Side-chain substitutions in a minibinder against a DUF4352 protein

The target was a DUF4352 domain-containing protein from Mycobacteriaceae.

Target sequence: MITKVLLPLGFITSLLSACGGGGPSESHPTLIHVGGTGGGAETKVVTAQDGEPGAVGQQVHDGDLAFVVTRVSDAGTVGDVANPALQASATGTFVVVHLEVLNLGQGMRSFLGDEQKLKDATGKEYAPDSMANILARNAEQLEPGAELGPGAQKRSVLVYDVPRGTVPKEIDLHSDYNSKGTRVVLG

Starting binder sequence: GELEVQLPDKNGNLVEFIVPYSNMSEEEAVSLVERLYMLFIEEGFDLDNPDDLQAFKDALEKALQ

Modelled complex:
Amino acid sequence: MITKVLLPLGFITSLLSACGGGGPSESHPTLIHVGGTGGGAETKVVTAQDGEPGAVGQQVHDGDLAFVVTRVSDAGTVGDVANPALQASATGTFVVVHLEVLNLGQGMRSFLGDEQKLKDATGKEYAPDSMANILARNAEQLEPGAELGPGAQKRSVLVYDVPRGTVPKEIDLHSDYNSKGTRVVLG
Amino acid sequence: GELEVQLPDKNGNLVEFIVPYSNMSEEEAVSLVERLYMLFIEEGFDLDNPDDLQAFKDALEKALQ
Repeated sequence: MITKVLLPLGFITSLLSACGGGGPSESHPTLIHVGGTGGGAETKVVTAQDGEPGAVGQQVHDGDLAFVVTRVSDAGTVGDVANPALQASATGTFVVVHLEVLNLGQGMRSFLGDEQKLKDATGKEYAPDSMANILARNAEQLEPGAELGPGAQKRSVLVYDVPRGTVPKEIDLHSDYNSKGTRVVLG
Repeated sequence: GELEVQLPDKNGNLVEFIVPYSNMSEEEAVSLVERLYMLFIEEGFDLDNPDDLQAFKDALEKALQ
């Protein structure tokens, strides 16, 4: 039996309007909220000084977006552990970067995975592995879609397939393709 | 079952194809197609690009089994 399902442009676009973050309030949050031992805004995140790279756990800014890298790890595979068809295996090893993204602006902003570059100890840059990003985000059930409404915060993950023995040093995070970017030292 | 999928490329033009599904309801299959589409777009894939379209079709075929 063939079931015909038409996914019209307007229908798909409407579903991409979902964004996290606080409800309507008199002001938008100025700091990313990272999960902690308490309720609401449990952990205050220290903001990196202007012109200086941030560290893991510190808030950095580029344009209207704020970022906190919350964890850096490595893995041989990413994806749905229950479904090998939705897994990716690294050619070298995966460096897996978890982060929070907050839109501090008044309008819609985008966060695109392919704009975020990893730099190793030798100065070599890596773009994320787009398929590994997709499969990791799917496995973690992260909210899909590039767009963030004003005041919205989302979790993301960036996966980089790097040669074995590569020493990750920093990540260069961008609010858009031509933005200045902001750096976070990873180790 | 099978889904007849119509999804926009970067210019808003609909790309159309049929993808089979099994071991799930139609609603589950549609939801997974929509989710994977949004993840692919977030990563900069463009369904007008033949390589990107094939990667997306391959992922759907795997996910919908």

All structures and effects on binding described here were computed, not measured.

1. The first trial combined G12->D, L14->Y and E42->R. In the binder's second strand, G12 had grazed target L9 and L14 had no steady partner. E42, in the first helix, had formed salt bridges with target R137 and K154 and a hydrogen bond to the backbone of target G145. Predicted affinity fell sharply, and the starting design remained the baseline. The variant could not be placed reliably on the target. Repulsion between arginine and the two basic target residues was a plausible cause, although the three substitutions were not separated.

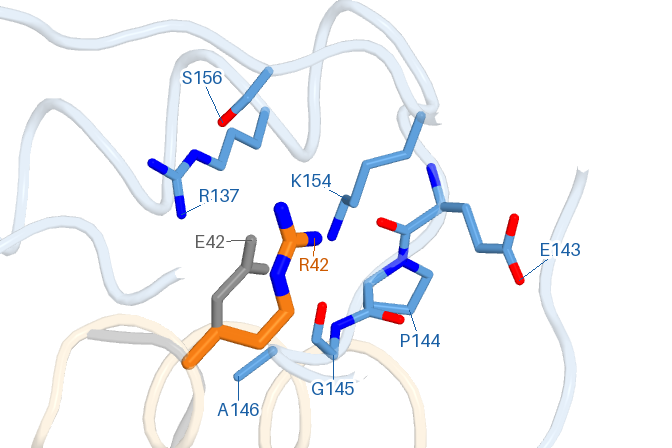
E42->R near target R137, G145 and K154, with the variant overlaid on the earlier pose, the old side chain in gray, the new one in orange and target residues in blue. Throughout, dashed lines are the polar contacts of just the one model drawn; the text follows the consensus of the predictions, so the two can differ.

2. The single substitution E42->S replaced the glutamate that had paired with target R137 and K154. The variant was a poorer predicted binder and was set aside. Serine still lay against target G145 and A146, but made neither the salt bridges nor the hydrogen bond. Those interactions may have mattered in this particular design, or serine itself may have suited the site poorly.

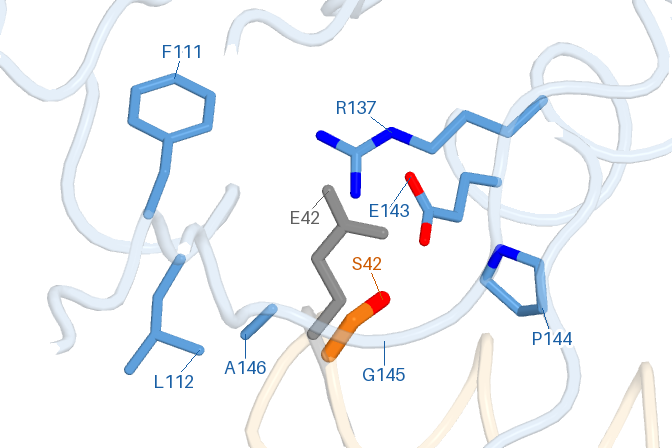
E42->S beside target R137, G145 and A146.

3. L7->I, E26->L and L36->N were made together. Binder L7, in the first strand, had rested against the target's own L7. In the first helix, E26 had touched target T3, and L36 had lightly brushed target I134 and N138. The combination was computed to be strongly unfavorable, so the baseline stood. No dependable binding arrangement emerged. Asparagine is polar and a weak helix former, and isoleucine branches closer to the backbone than leucine, so either could have disturbed packing, but neither was tested alone.

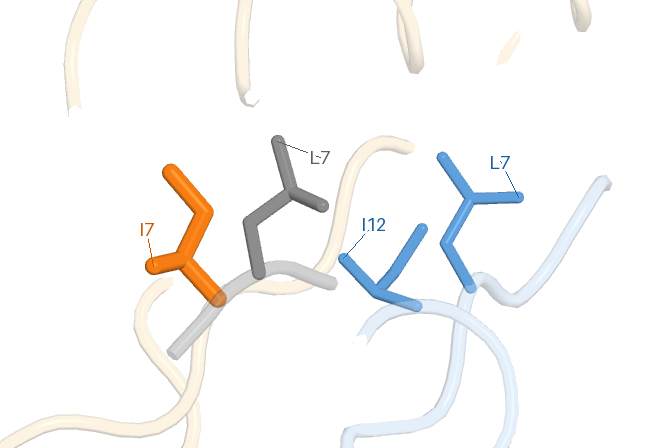
Binder L7->I near target L7 and I12, with the variant superimposed on the earlier pose.

4. A59->L enlarged a residue of the binder's second helix that had only just reached target L86. Predicted affinity rose, and the variant became the baseline. Leucine contacted target M131, which binder F40 ceased to touch, and binder M38 gained a contact with target L15. The longer nonpolar side chain probably covered hydrophobic surface that the methyl group of alanine had left exposed.

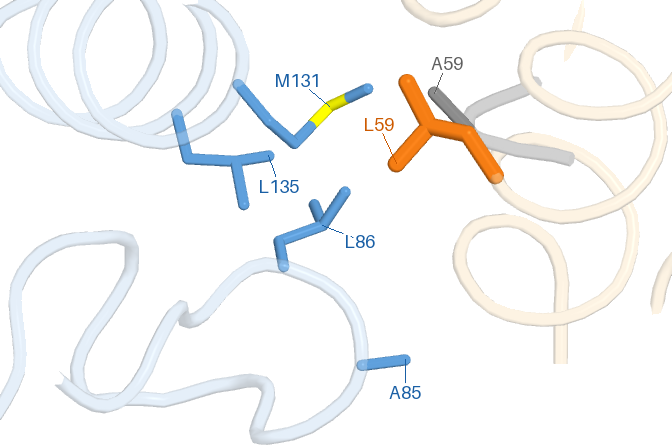
A59->L among target A85, L86, M131 and L135.

5. This trial joined E2->H, E26->L and M38->A. Binder E2, in the first strand, had made backbone hydrogen bonds with target M1 and T3. E26 had hydrogen-bonded to target T3, and M38, also in the first helix, had touched target L15 and P144. Predicted affinity hardly moved, and none of the substitutions was kept. H2 retained the backbone bonds, which require no particular side chain, and also touched target I2. L26 stayed against target T3 without the hydrogen bond, while A38 reached only target P144. The individual effects may have been small or may have cancelled.

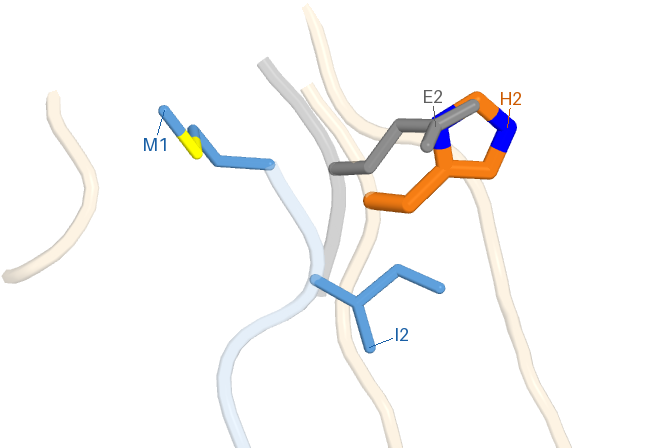
E2->H next to target M1 and I2.

6. P8->V in the binder's first strand was combined with L36->E and F40->N in its first helix. The old residues had contacted target I12, N138 and I134, respectively. The result was a much poorer predicted binder and was discarded. Its position on the target was too uncertain for contacts to be assigned. Exchanging two hydrophobic residues on one helical face for polar ones may have weakened both the interface and the fold, though a contribution from valine could not be excluded.

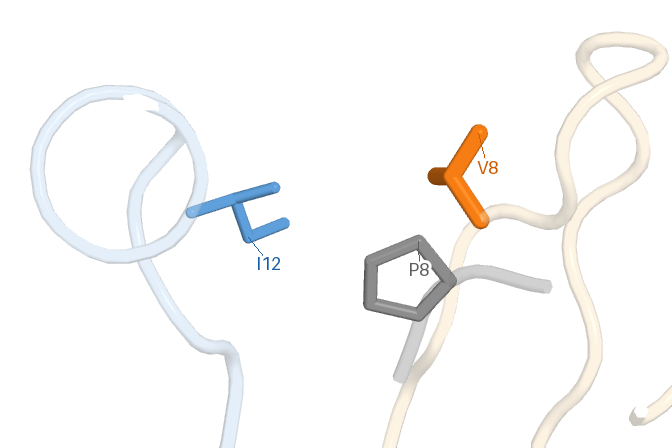
P8->V near target I12, with the variant overlaid on the earlier pose.

7. E42->R was next made alone. In the baseline, the glutamate had formed a salt bridge with target R137 and a hydrogen bond to the backbone of target G145. The charge reversal was computed to be highly unfavorable and was not adopted. Arginine hydrogen-bonded to the backbones of target E143 and G145, but brought its positive charge close to target R137. Binder M38 also lost its contact with target L15. Repulsion probably outweighed the hydrogen bonding, and could also have accounted for much of the loss in trial 1.

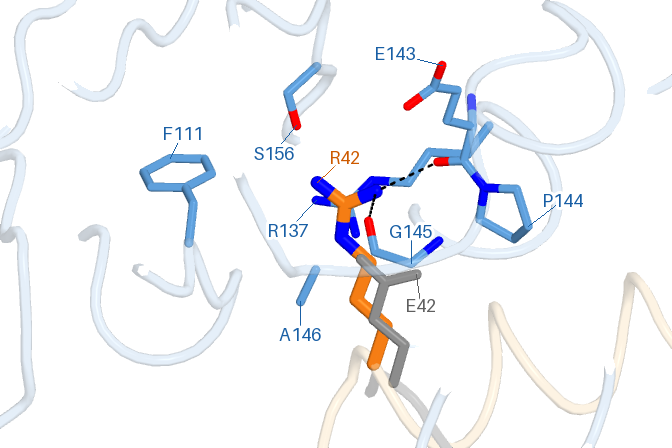
E42->R with target R137, E143, G145 and A146.

8. L14->F placed an aromatic ring in the binder's second strand, where leucine had touched target L6. The substitution was computed to be roughly neutral, leaving the baseline in place. Phenylalanine found no steady partner on the target, and the contact between binder M38 and target L15 disappeared. Neither lost contact appeared to have contributed much.

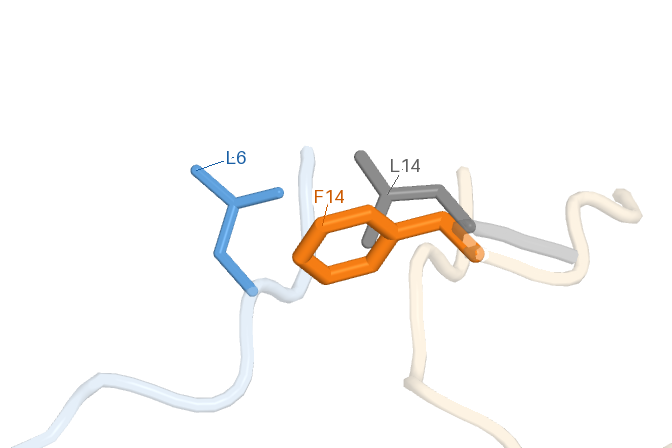
L14->F near target L6.

9. M38->S put a small polar residue in place of the binder methionine that had reached target L15 and P144. The variant was neither a better nor a poorer predicted binder, and methionine was retained. Serine touched only target P144, as alanine had in trial 5. Together, the two trials suggested that a long hydrophobic side chain was dispensable here.

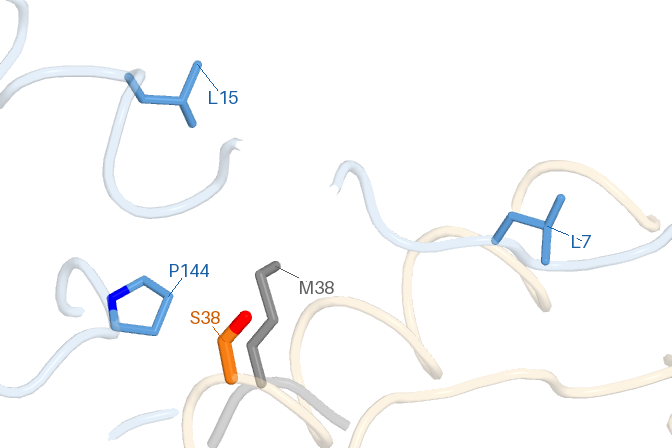
M38->S with target L7, L15 and P144.

10. Q6->E and P8->Y, in the binder's first strand, were combined with A55->K in its second helix. Q6 had made a backbone hydrogen bond with target V5 and touched target L6, P8 had touched target I12, and A55 had no steady target contact. This variant was a better predicted binder, and all three substitutions entered the baseline. E6 paired through its backbone with both target V5 and L7 and lay against target K4 and L6, while Y8 also met target L6. Binder V5 gained a contact with target L7, and binder Y37 touched target P8 and hydrogen-bonded to its backbone. Binder L14 lost target L6, and M38 lost target L15. Longer strand pairing was a likely source of the gain, but no single substitution could be credited.

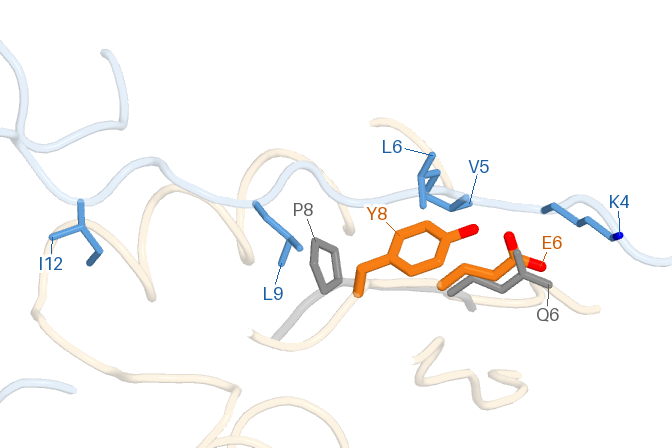
Q6->E and P8->Y alongside target K4, V5, L6, L9 and I12.

11. D51->K reversed a charge in the binder's second helix, at a position with no steady target contact. Predicted affinity stayed about level, and the baseline was unchanged. Lysine did not engage the target either. Elsewhere, binder L36 gained a contact with target N138, and binder E42 lost its close packing against target R137. The charge at position 51 was probably too remote to matter.

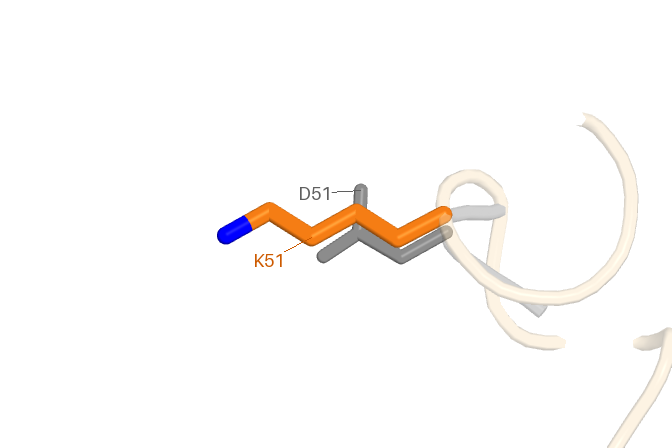
D51->K, with no target residue near enough to be shown.

12. L47->F altered a binder loop residue that had made no lasting contact with the target. The substitution was computed to be favorable and was carried into the baseline. Phenylalanine also stayed clear of the target, so direct contact did not explain the result. Binder V33, L36 and L59 gained contacts with target L7, N138 and L86, respectively. Meanwhile, binder E6 and E42 lost packing against target K4 and R137, and binder R35 lost a hydrogen bond to the backbone of target L142. The larger ring may have acted indirectly, by adjusting how the binder's helices sat together.

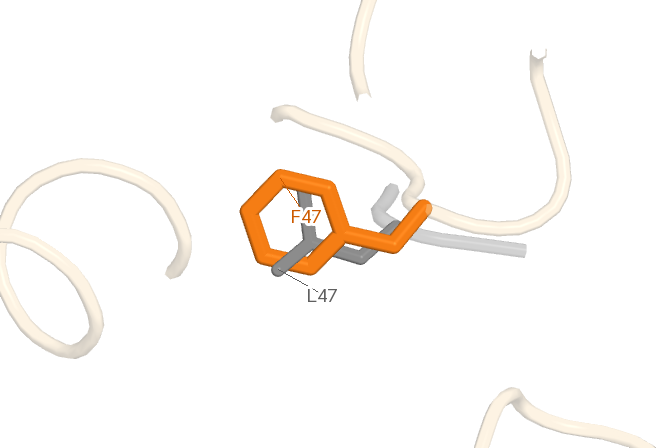
L47->F, with no target residue within drawing range.

13. L3->V shortened a side chain in the binder's first strand that had lain against target T3 and V5. There was no clear change in predicted affinity, and leucine stayed. Valine touched only target V5, which binder E34 now contacted too. Valine is hydrophobic and well suited to strands, which may explain why its shorter reach was tolerated.

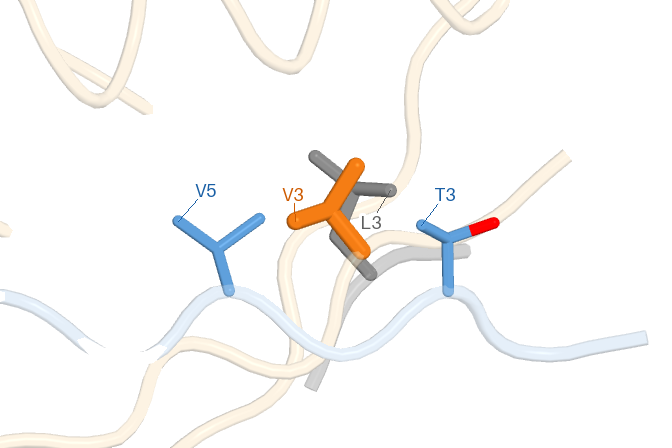
L3->V opposite target T3 and V5.

14. L39->P replaced a leucine in the binder's first helix that had nestled among target I134, R137, N138 and P144. Predicted affinity fell steeply, and the substitution was rejected. Proline reached only target I134. Binder E42 regained packing against target R137 but lost its hydrogen bond to target G145, and the backbone of binder A63 lost its bond to target N83. Proline lacks the amide hydrogen needed for helical hydrogen bonding, so it probably distorted the helix as well as removing a well-fitted side chain.

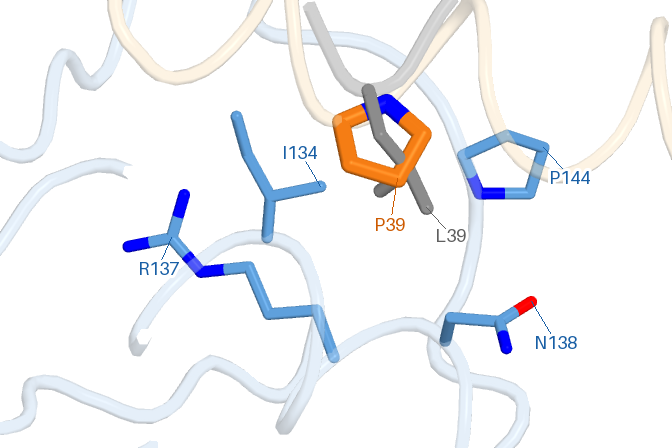
L39->P facing target I134, R137, N138 and P144.

15. E42->G removed the binder side chain that had formed salt bridges with target R137 and K154 and hydrogen-bonded to the backbone of target G145. The variant was a comparable predicted binder, and the baseline was kept. Glycine only skimmed target L112, P144, G145 and A146. The salt bridge from binder E6 to target K4 was lost, as were contacts from binder L32 and L36 to target L86 and N138. The contacts did not explain why glycine was tolerated when serine had not been. Perhaps the interface, having grown elsewhere since trial 2, now depended less on this glutamate.

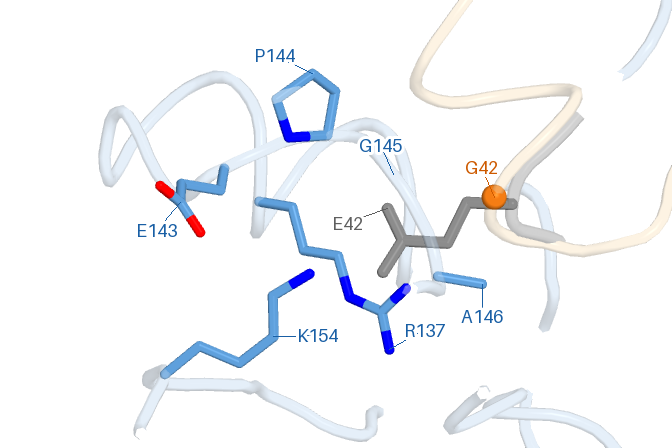
E42->G near target R137, P144, G145, A146 and K154.

The best design was that of trial 12, which carried Q6->E, P8->Y, L47->F, A55->K and A59->L. It was a far better predicted binder than the starting design, and its interface was modelled with confidence.

Final binder sequence: GELEVELYDKNGNLVEFIVPYSNMSEEEAVSLVERLYMLFIEEGFDFDNPDDLQKFKDLLEKALQ

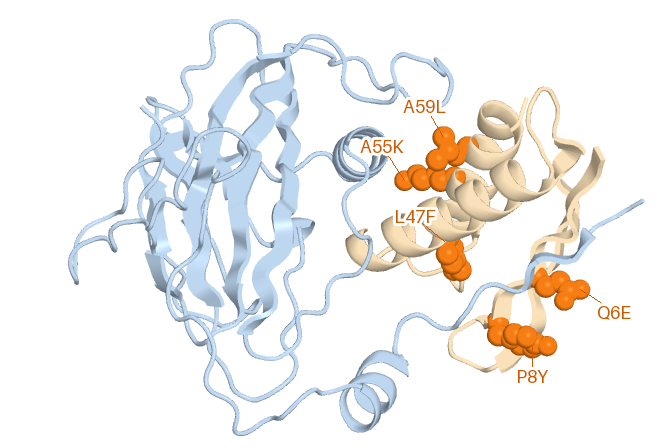
The final complex, with the target in pale blue, the binder in pale orange and side chains that differ from the start as orange spheres.

The predictions favored a binder that paired a strand with the target's N-terminal segment. Binder E2, E4 and E6 supplied backbone hydrogen bonds to target T3, V5 and L7, while the hydrophobic and aromatic side chains of binder L3, L7, Y8 and Y37 covered that segment. They also favored a nonpolar helical surface against target L86 and the target helix around I134. Binder L39 sat centrally, flanked by L36 and F40, and leucine was preferred to alanine at position 59. Beside this patch, acidic E42 and E43 complemented target R137, although glycine could stand in for E42 in the final design. Away from the interface, phenylalanine was preferred to leucine at binder position 47, while positions 3, 14, 38 and 51 tolerated the single substitutions tried.

The predictions argued most clearly against a positive charge at binder position 42 and proline at position 39. Polar replacements for binder L36 and F40 also looked best avoided, though that evidence came only from combined substitutions.